# Tuning an antibody against a bacterial thioredoxin family protein

The target is a thioredoxin family protein from bacteria: MKIELLYFDGCPSYQALMPRLEALLAREGIEDEIELRQVETSEVAEDEGFLGSPTLRIDGEDVDPGAAARSDFGMKCRLYRSAEGAAGVPPEDWITEAVQRHKRKA

The starting antibody Fv, with each chain numbered sequentially: VH: EVQLVQSGAEVKKPGSSVKVSCKASGYILNDYASSWVRQAPGQGLEWMGEIFPSFGTVYYAQKFQGRVTITADESTSTAYMELSSLRSEDTAVYYCARGPVDLNALDYWGQGTLVTVSS VL: NFMLTQPHSVSESPGKTVTISCTRSSGNIKPGGVQWYQQRPGSAPTTVIYRNSERFSGVPDRFSGSIDSSSNSASLTISGLKTEDEADYYCQSLDVFLNALVFGGGTKLTVL

The two are predicted to dock like this:
């Protein structure tokens, strides 16, 4: 399982995500390392399809179920909205669903 | 003691701009979303956009994209909405409203600002 | 992008119960959630219901909200109607893809 956390230094929310993601992966029995990747330029943001910091991908797939329809790439903070409100990190249930889906494929 | 107090009514000519202010008291402005909603005479509520200052993020309704600018100034506890290229259809009461970040609700509203666009 | 459809008007007698519907035109209503607002003539709206069914502070318990995935709709129910309940009522949801708040067209409640 490939776990990528993409970030931009101007948006520190990924720091709060890291310990929560590590705990979630441990509960799911996932031993794969988190690949922490800095997005340094607007050109890289476009090339990577970076929707903002943090971006979390499981086997190349964004944990946000709506992400595939978006193309607003850039060096920016990412706001995650759901029925529960807004946050600077993905809801844990989106992460759990993504992990579970990719476990079933493996 | 949460209050949002808006700037006074304005009369504008077509093609001009208007900037409405919303002074917040009883809370820290940047801890909340500030949303802007308008209501034309006899019509329903129309969401224009909102700012999340703590995330540095602004969302605009597609209808207003390119004409509306929403900002917040924590030092004065004031949110602003500026609408450009005004036309008669923009005549409405403009409300600011507070949105808790853990809700999608607008829990406290300003008194409204009537903007009249007349030729 | 979707619409929230409400009846234009509803009326009922004092002491009775009224239900105001809010139907989403496309996509599932549940992920966006539903809020309800009351607006009396000449006044700003006030929050009645948030998170589908939660009453805002100070709202009487005769106001209730619900959501139904099978009909793709939400409902505001007001029991024990009082003349002071006469107002316009708006539902509101989140478009999770556009990060936009969407209001219904509004319902005028008359208490006869």
């Amino acid at each position: 399982m490939k776990i990528e956390l993409l970030y931009f230094d101007g948006c520190p929310s990924y720091q709060a995500l890291m310990p929560r993601l590590e705990a979630l992966l441990a509960r799911e029995g996932i031993e794969d390392e988190i690949e922490l990747r800095q997005v340094e330029t607007s050109e890289v943001a476009e090339d990577e399809g970076f929707l903002g910091s943090p971006t979390l991908r499981i086997d190349g797939e964004d944990v946000d179920p709506g992400a595939a329809a978006r193309s607003d790439f850039g060096m920016k903070c990412r706001l995650y909205r759901s029925a529960e409100g807004a946050a600077g990190v993905p809801p844990e249930d989106w992460i759990t669903e993504a992990v579970q889906r990719h476990k079933r494929k493996a | 003691e949460v209050q949002l107090v808006q700037s006074g009514a304005e009369v504008k000519k077509p093609g001009s701009s208007v900037k409405v202010s919303c002074k917040a008291s009883g809370y820290i402005l940047n801890d909340y979303a500030s949303s802007w909603v308008r209501q034309a005479p006899g019509q329903g509520l129309e969401w224009m956009g909102e700012i999340f200052p703590s995330f540095g993020t602004v969302y605009y309704a597609q209808k207003f994209q390119g004409r509306v600018t929403i900002t917040a100034d924590e030092s004065t506890s004031t949110a602003y909405m500026e609408l450009s290229s005004l036309r008669s259809e923009d005549t409405a009461v403009y409300y600011c409203a507070r949105g808790p970040v853990d809700l999608n609700a607008l829990d406290y509203w300003g008194q409204g600002t009537l903007v009249t666009v007349s030729s | 992008n979707f619409m929230l459809t409400q009846p234009h008007s509803v009326s009922e007698s004092p002491g009775k119960t009224v239900t105001i519907s809010c139907t989403r035109s496309s996509g599932n209503i549940k992920p966006g959630g539903v809020q309800w607002y009351q607006q009396r003539p000449g006044s700003a709206p006030t929050t009645v219901i948030y998170r589908n069914s939660e009453r805002f502070s100070g709202v009487p318990d005769r106001f209730s909200g619900s959501i139904d995935s099978s009909s793709n709709s939400a409902s505001l129910t007001i029991s024990g109607l009082k003349t002071e309940d006469e107002a316009d009522y708006y539902c509101q949801s989140l478009d999770v893809f556009l990060n936009a708040l969407v209001f219904g067209g509004g319902t005028k409640l008359t208490v006869l």

All structures and effects on binding described here are a computational model's best guesses, and none has been measured.

## 1. What does heavy D102Y do in CDR-H3?

Heavy D102 only grazes target E84 and G85. Trading its carboxylate for an aromatic ring is predicted to be tolerated, with no real change, so the starting design remains the parent. The tyrosine brushes the same residues and target A86, and probably buries too little surface to matter.

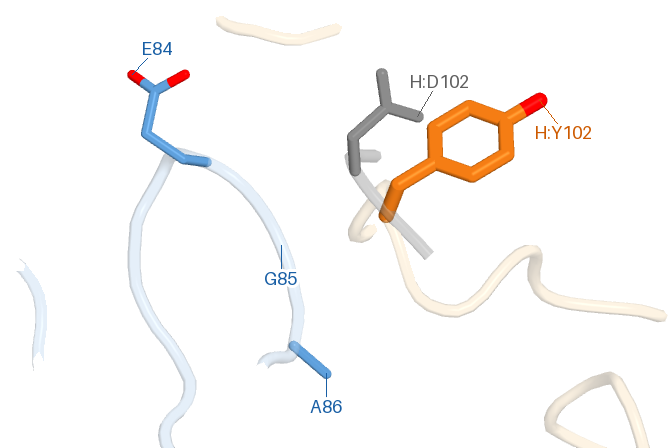
Heavy D102Y, with the old side chain in gray, the new one in orange, and target E84, G85 and A86 in blue. Dashes in these pictures mark polar contacts in a single prediction; the description keeps to bonds found in a majority of the models.

## 2. How does light F97I fare beside a target loop?

Light F97, in CDR-L3, rests against target G66. Isoleucine is predicted to be advantageous, and this mutant becomes the parent.

The new side chain contacts target P65 as well as G66, and the light N99 backbone gains a hydrogen bond to target R81. A compact, branched side chain may fit this proline and glycine stretch more comfortably than a broad ring.

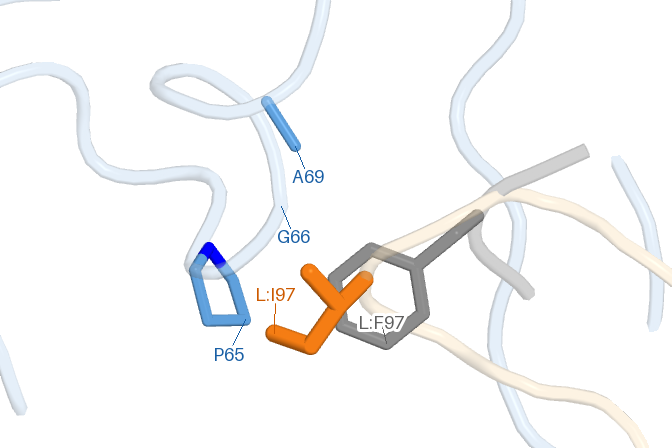
Light F97I beside target P65, G66 and A69.

## 3. What comes of a larger ring in heavy Y59W?

In the parent, heavy Y59 of CDR-H2 lies against target L79 and R81. The mutation is predicted to be neutral and is not kept. Tryptophan holds on to target L79 but exchanges R81 for R70, while heavy T57 also meets target L79. The contacts seem to be redistributed with little net gain.

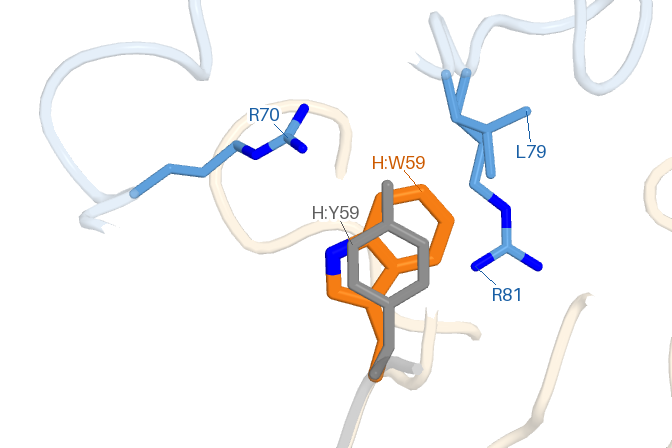
Heavy Y59W with target R70, L79 and R81.

## 4. How does CDR-H2 respond to heavy F55L?

Heavy F55 covers target L79 and A87. Leucine is also hydrophobic, yet it is predicted to be severely damaging, and phenylalanine stays. The mutant cannot be placed reliably on the target, so its contacts are unknown. One plausible reading is that this patch needs the reach and flat face of a ring.

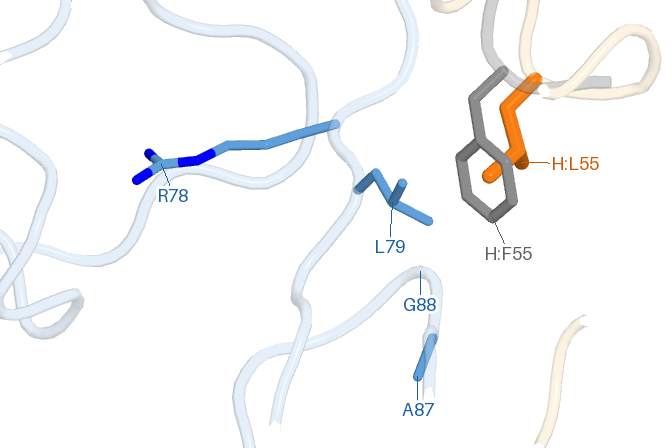
Heavy F55L with target R78, L79, A87 and G88.

## 5. What happens when light L94G removes a side chain?

Light L94, in CDR-L3, sits against target R81 and S82. Glycine is predicted to be damaging, so the parent is unchanged. No trustworthy arrangement of the complex emerges. In general, glycine takes away packing surface and loosens a loop, and either could matter here.

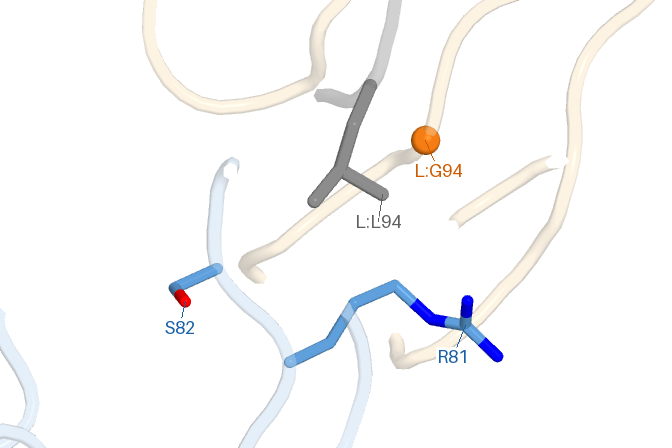
Light L94G near target R81 and S82.

## 6. What about a charge at that position, light L94K?

This mutation replaces the same leucine, next to target R81 and S82, with a long, positively charged side chain. The prediction is strongly damaging, and leucine is retained. Again the complex is too uncertain to read, though putting lysine beside a target arginine could well cause repulsion.

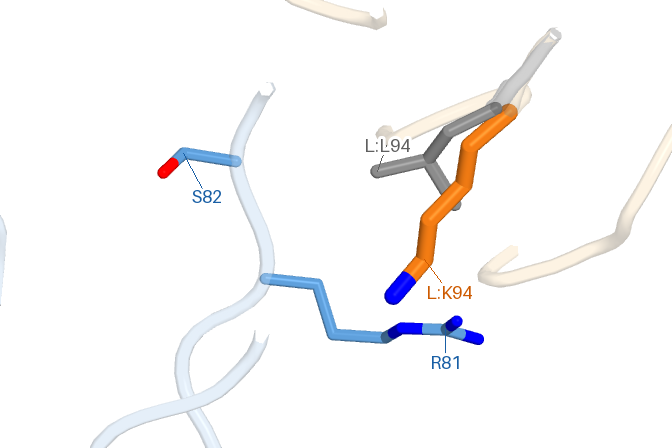
Light L94K laid onto the parent's pose, with target R81 and S82.

## 7. What does light P31D do in CDR-L1?

The backbone of light P31 forms a hydrogen bond with the backbone of target A83. Aspartate is predicted to be highly advantageous, and it joins light I97 in the parent.

The aspartate itself loses that bond and only skims target A83. Elsewhere, heavy N104 gains a hydrogen bond to the target A83 backbone, light N99 gains one to the target G66 backbone, and heavy Y59 shifts from target R81 to R70. Light R51 loses its salt bridge to target E84, and light I97 leaves target G66. Local contacts do not explain the benefit; removing a rigid proline may let the wider interface settle differently.

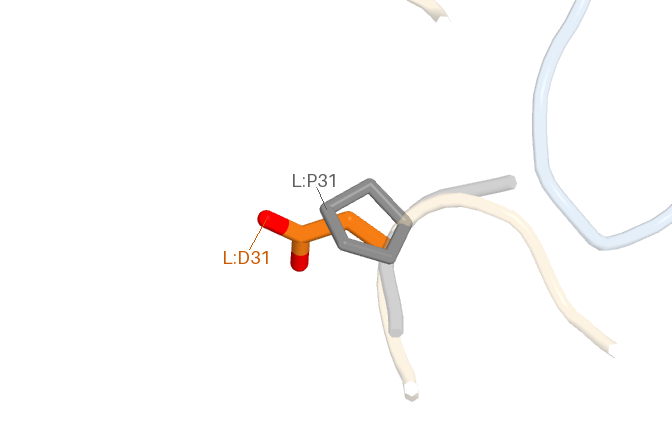
Light P31D, with no target residue close enough to be drawn.

## 8. What is the effect of heavy F52L?

The ring of heavy F52, in CDR-H2, lies against target L79 and R81. Leucine is predicted to be very damaging and is left behind.

It makes only faint contact with target L79 and A86. Heavy F55 picks up target A86 but loses R78, heavy Y59 loses target R70, and light N99 loses its bond to target G66. An aromatic face can pack against both leucine and arginine, and here it probably supports the surrounding contacts too.

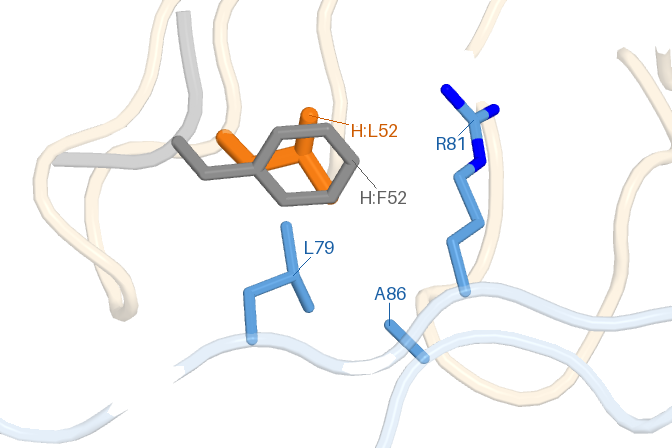
Heavy F52L with target L79, R81 and A86.

## 9. How does a branched side chain fare in heavy F55I?

Heavy F55 now spans target R78, L79 and A87. Isoleucine is predicted to be damaging, so the parent keeps its ring. Of those partners, isoleucine retains only L79. Heavy F52 gains target A86, but heavy Y59 and light N99 lose target R70, and the light N99 bond to target G66 disappears. Together with the leucine mutant, this suggests that hydrophobicity alone is not enough here.

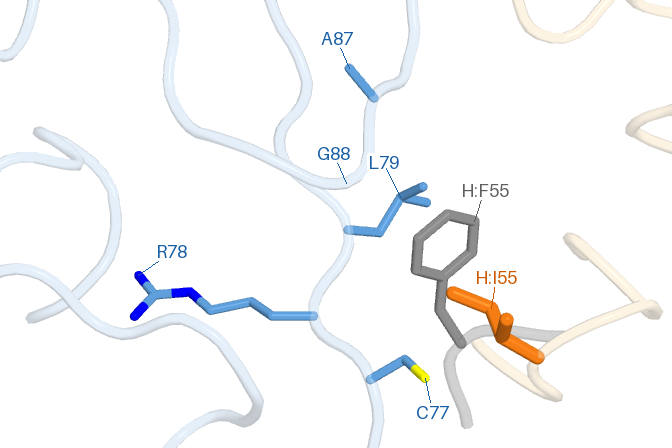
Heavy F55I among target C77, R78, L79, A87 and G88.

## 10. What follows from the polar swap heavy L103S?

Heavy L103, in CDR-H3, has only a glancing contact with target G85. The prediction for serine is advantageous, and it is carried forward.

Serine sits loosely by target E84 and G85. Heavy F52 gains packing with target A86 and heavy T57 with target L79, although hydrogen bonds from heavy N104 to target A83 and from light R51 to target E84 are lost. A polar residue probably suits this edge better than a leucine with little to bury itself against.

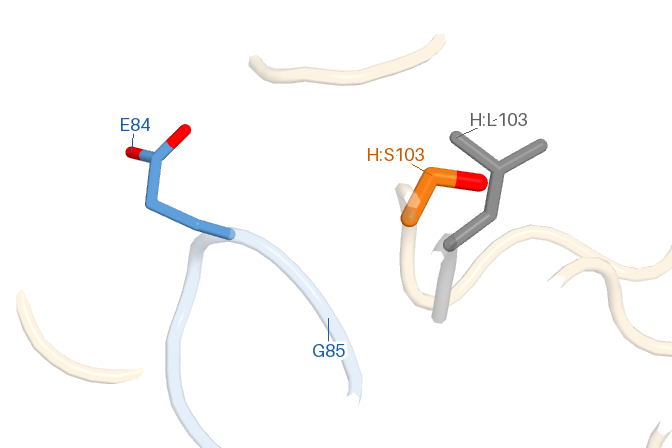
Heavy L103S beside target E84 and G85.

## 11. How does light L94G behave in the current parent?

Light L94 still leans on target R81 and S82, now with light D31 and heavy S103 in place. In this setting glycine is predicted to be severely damaging, and leucine stays.

Glycine hardly reaches target R81. Heavy N104 and light V96 move against that arginine, and heavy S103 gains a backbone bond to target E84. However, heavy F52, F55 and T57 lose their packing with target R81, R78 and L79, respectively. The leucine appears to help position the target loop for the heavy chain.

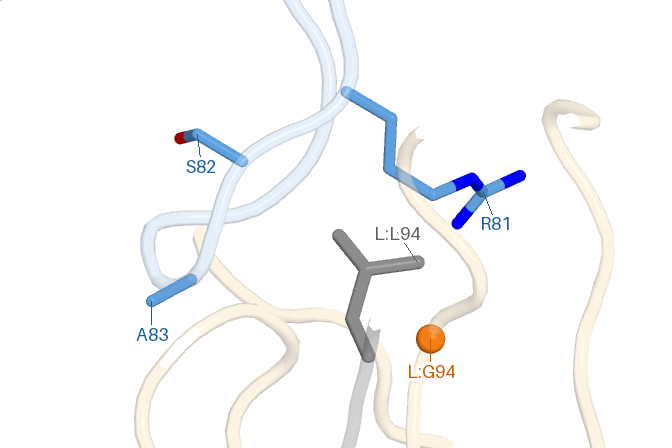
Light L94G with target R81, S82 and A83.

## 12. What does a shorter acid do in heavy E50D?

Heavy E50, in CDR-H2, forms a salt bridge with target R81. Aspartate is predicted to be tolerated but brings no advantage, so glutamate remains.

The salt bridge survives, which likely explains the even result. Other contacts are traded: for example, heavy N104 loses its hydrogen bond to target R81 while the light N99 backbone gains one.

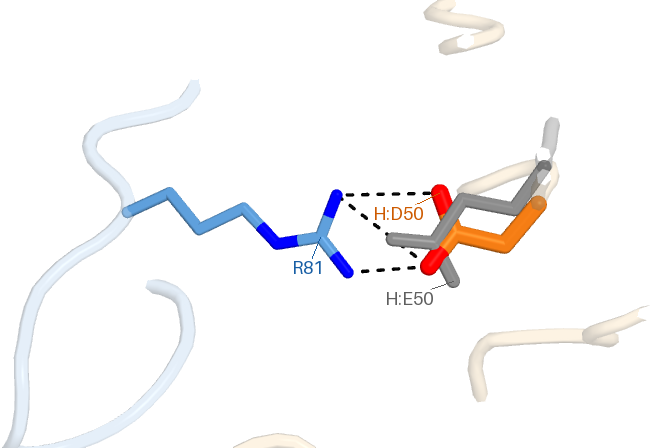
Heavy E50D and target R81.

## 13. How does the interface take heavy T57L?

Heavy T57, in CDR-H2, touches target L79. Leucine is predicted to be strongly damaging and is not adopted.

It still contacts target L79, and light N99 gains packing with target R81. But heavy F55 loses target R78, heavy Y59 loses target R70, and light V96 loses its backbone bond to target G66. The extra bulk may crowd a patch already occupied by aromatic rings.

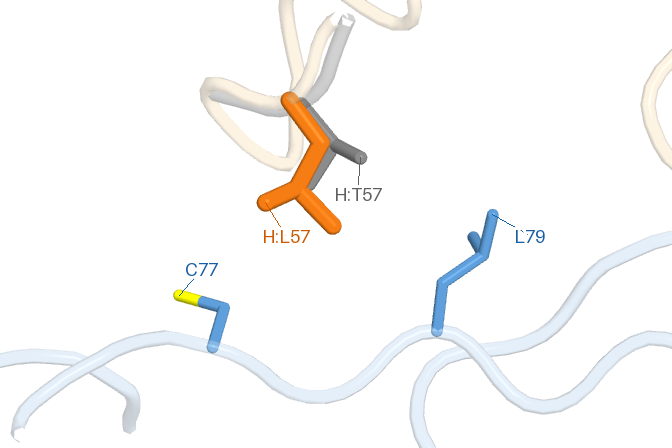
Heavy T57L with target C77 and L79, the parent laid onto the mutant's pose.

## 14. What changes with a hydrophobic residue in light D31L?

Light D31 lies just within reach of target S82 and A83. The mutation is predicted to be damaging, so aspartate is kept.

Leucine restores the backbone bond to target A83 that proline made, while heavy Y59 loses target R70 and light V96 and N99 lose their bonds to target G66. Both nonpolar residues make that A83 bond and both trail aspartate, so it may come at the expense of a better fit elsewhere.

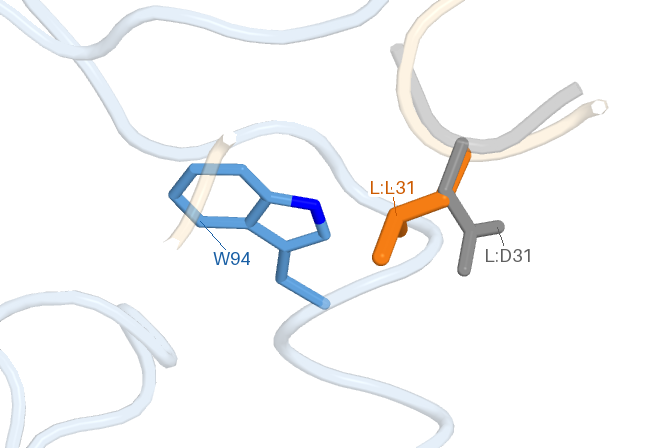
Light D31L with target W94.

## 15. What does a positive charge do in heavy S103R?

Heavy S103 lightly brushes target E84 and G85. Arginine is predicted to be neutral, and the parent keeps serine.

Arginine is just as loosely engaged, forming no salt bridge with target E84. Heavy N104 and light R51 regain their bonds to the target A83 and E84 backbones, and light L101 meets target R81, with no net benefit. Since serine beats leucine and arginine matches serine, polarity seems to matter more than size.

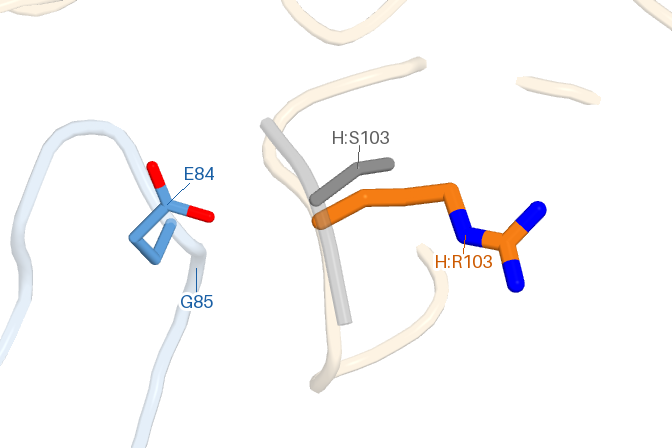
Heavy S103R beside target E84 and G85.

## 16. How does CDR-L3 respond to light L101R?

Light L101 makes only marginal contact with target R81. Arginine is predicted to be damaging here, and the parent stands. The new positive charge lands close to target R81, which loses its hydrogen bond from heavy N104. Repulsion probably outweighs the contacts gained between heavy Y59 and target R81 and between heavy N104 and target A83.

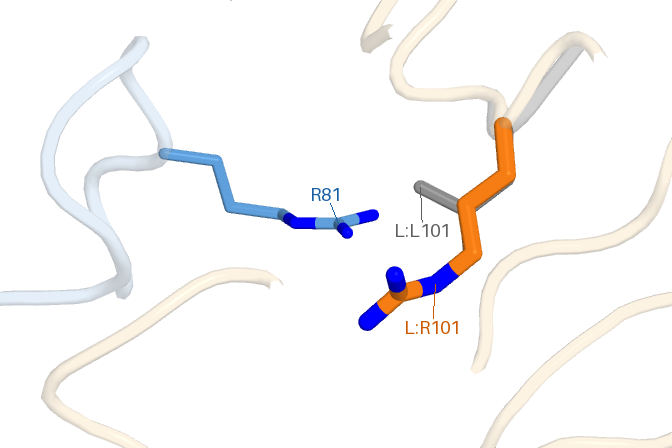
Light L101R and target R81.

## What does this target want from a binder?

The best design carries light F97I, light P31D and heavy L103S. It is predicted to be far better than the start, and its interface is modelled with confidence.

Its sequence is: VH: EVQLVQSGAEVKKPGSSVKVSCKASGYILNDYASSWVRQAPGQGLEWMGEIFPSFGTVYYAQKFQGRVTITADESTSTAYMELSSLRSEDTAVYYCARGPVDSNALDYWGQGTLVTVSS VL: NFMLTQPHSVSESPGKTVTISCTRSSGNIKDGGVQWYQQRPGSAPTTVIYRNSERFSGVPDRFSGSIDSSSNSASLTISGLKTEDEADYYCQSLDVILNALVFGGGTKLTVL

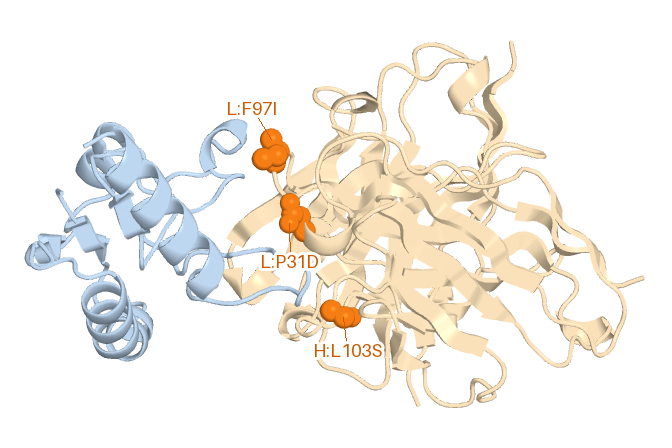
The final complex, with the target in pale blue, the antibody in pale orange and the side chains that differ from the start as orange spheres.

The predictions favor a binder built around target L79 and R81. Around L79, they favor aromatic rings at heavy 52 and 55, a small threonine at heavy 57, and tyrosine or tryptophan at heavy 59. For R81, they favor an acid of either length at heavy 50 and a leucine at light 94, with heavy N104 adding hydrogen bonds. Heavy V101 pairs its backbone with target A86 further along the same loop.

At target P65 and G66, isoleucine is preferred to phenylalanine at light 97, while light V96 and N99 bond to the target backbone. At the edges, the predictions favor aspartate at light 31 and a polar residue at heavy 103, even though neither makes much contact.

The changes to avoid, by these predictions, are aliphatic replacements for the rings at heavy 52 and 55, leucine at heavy 57 or at those edge positions, glycine at light 94, and positive charge near target R81 at light 94 or 101.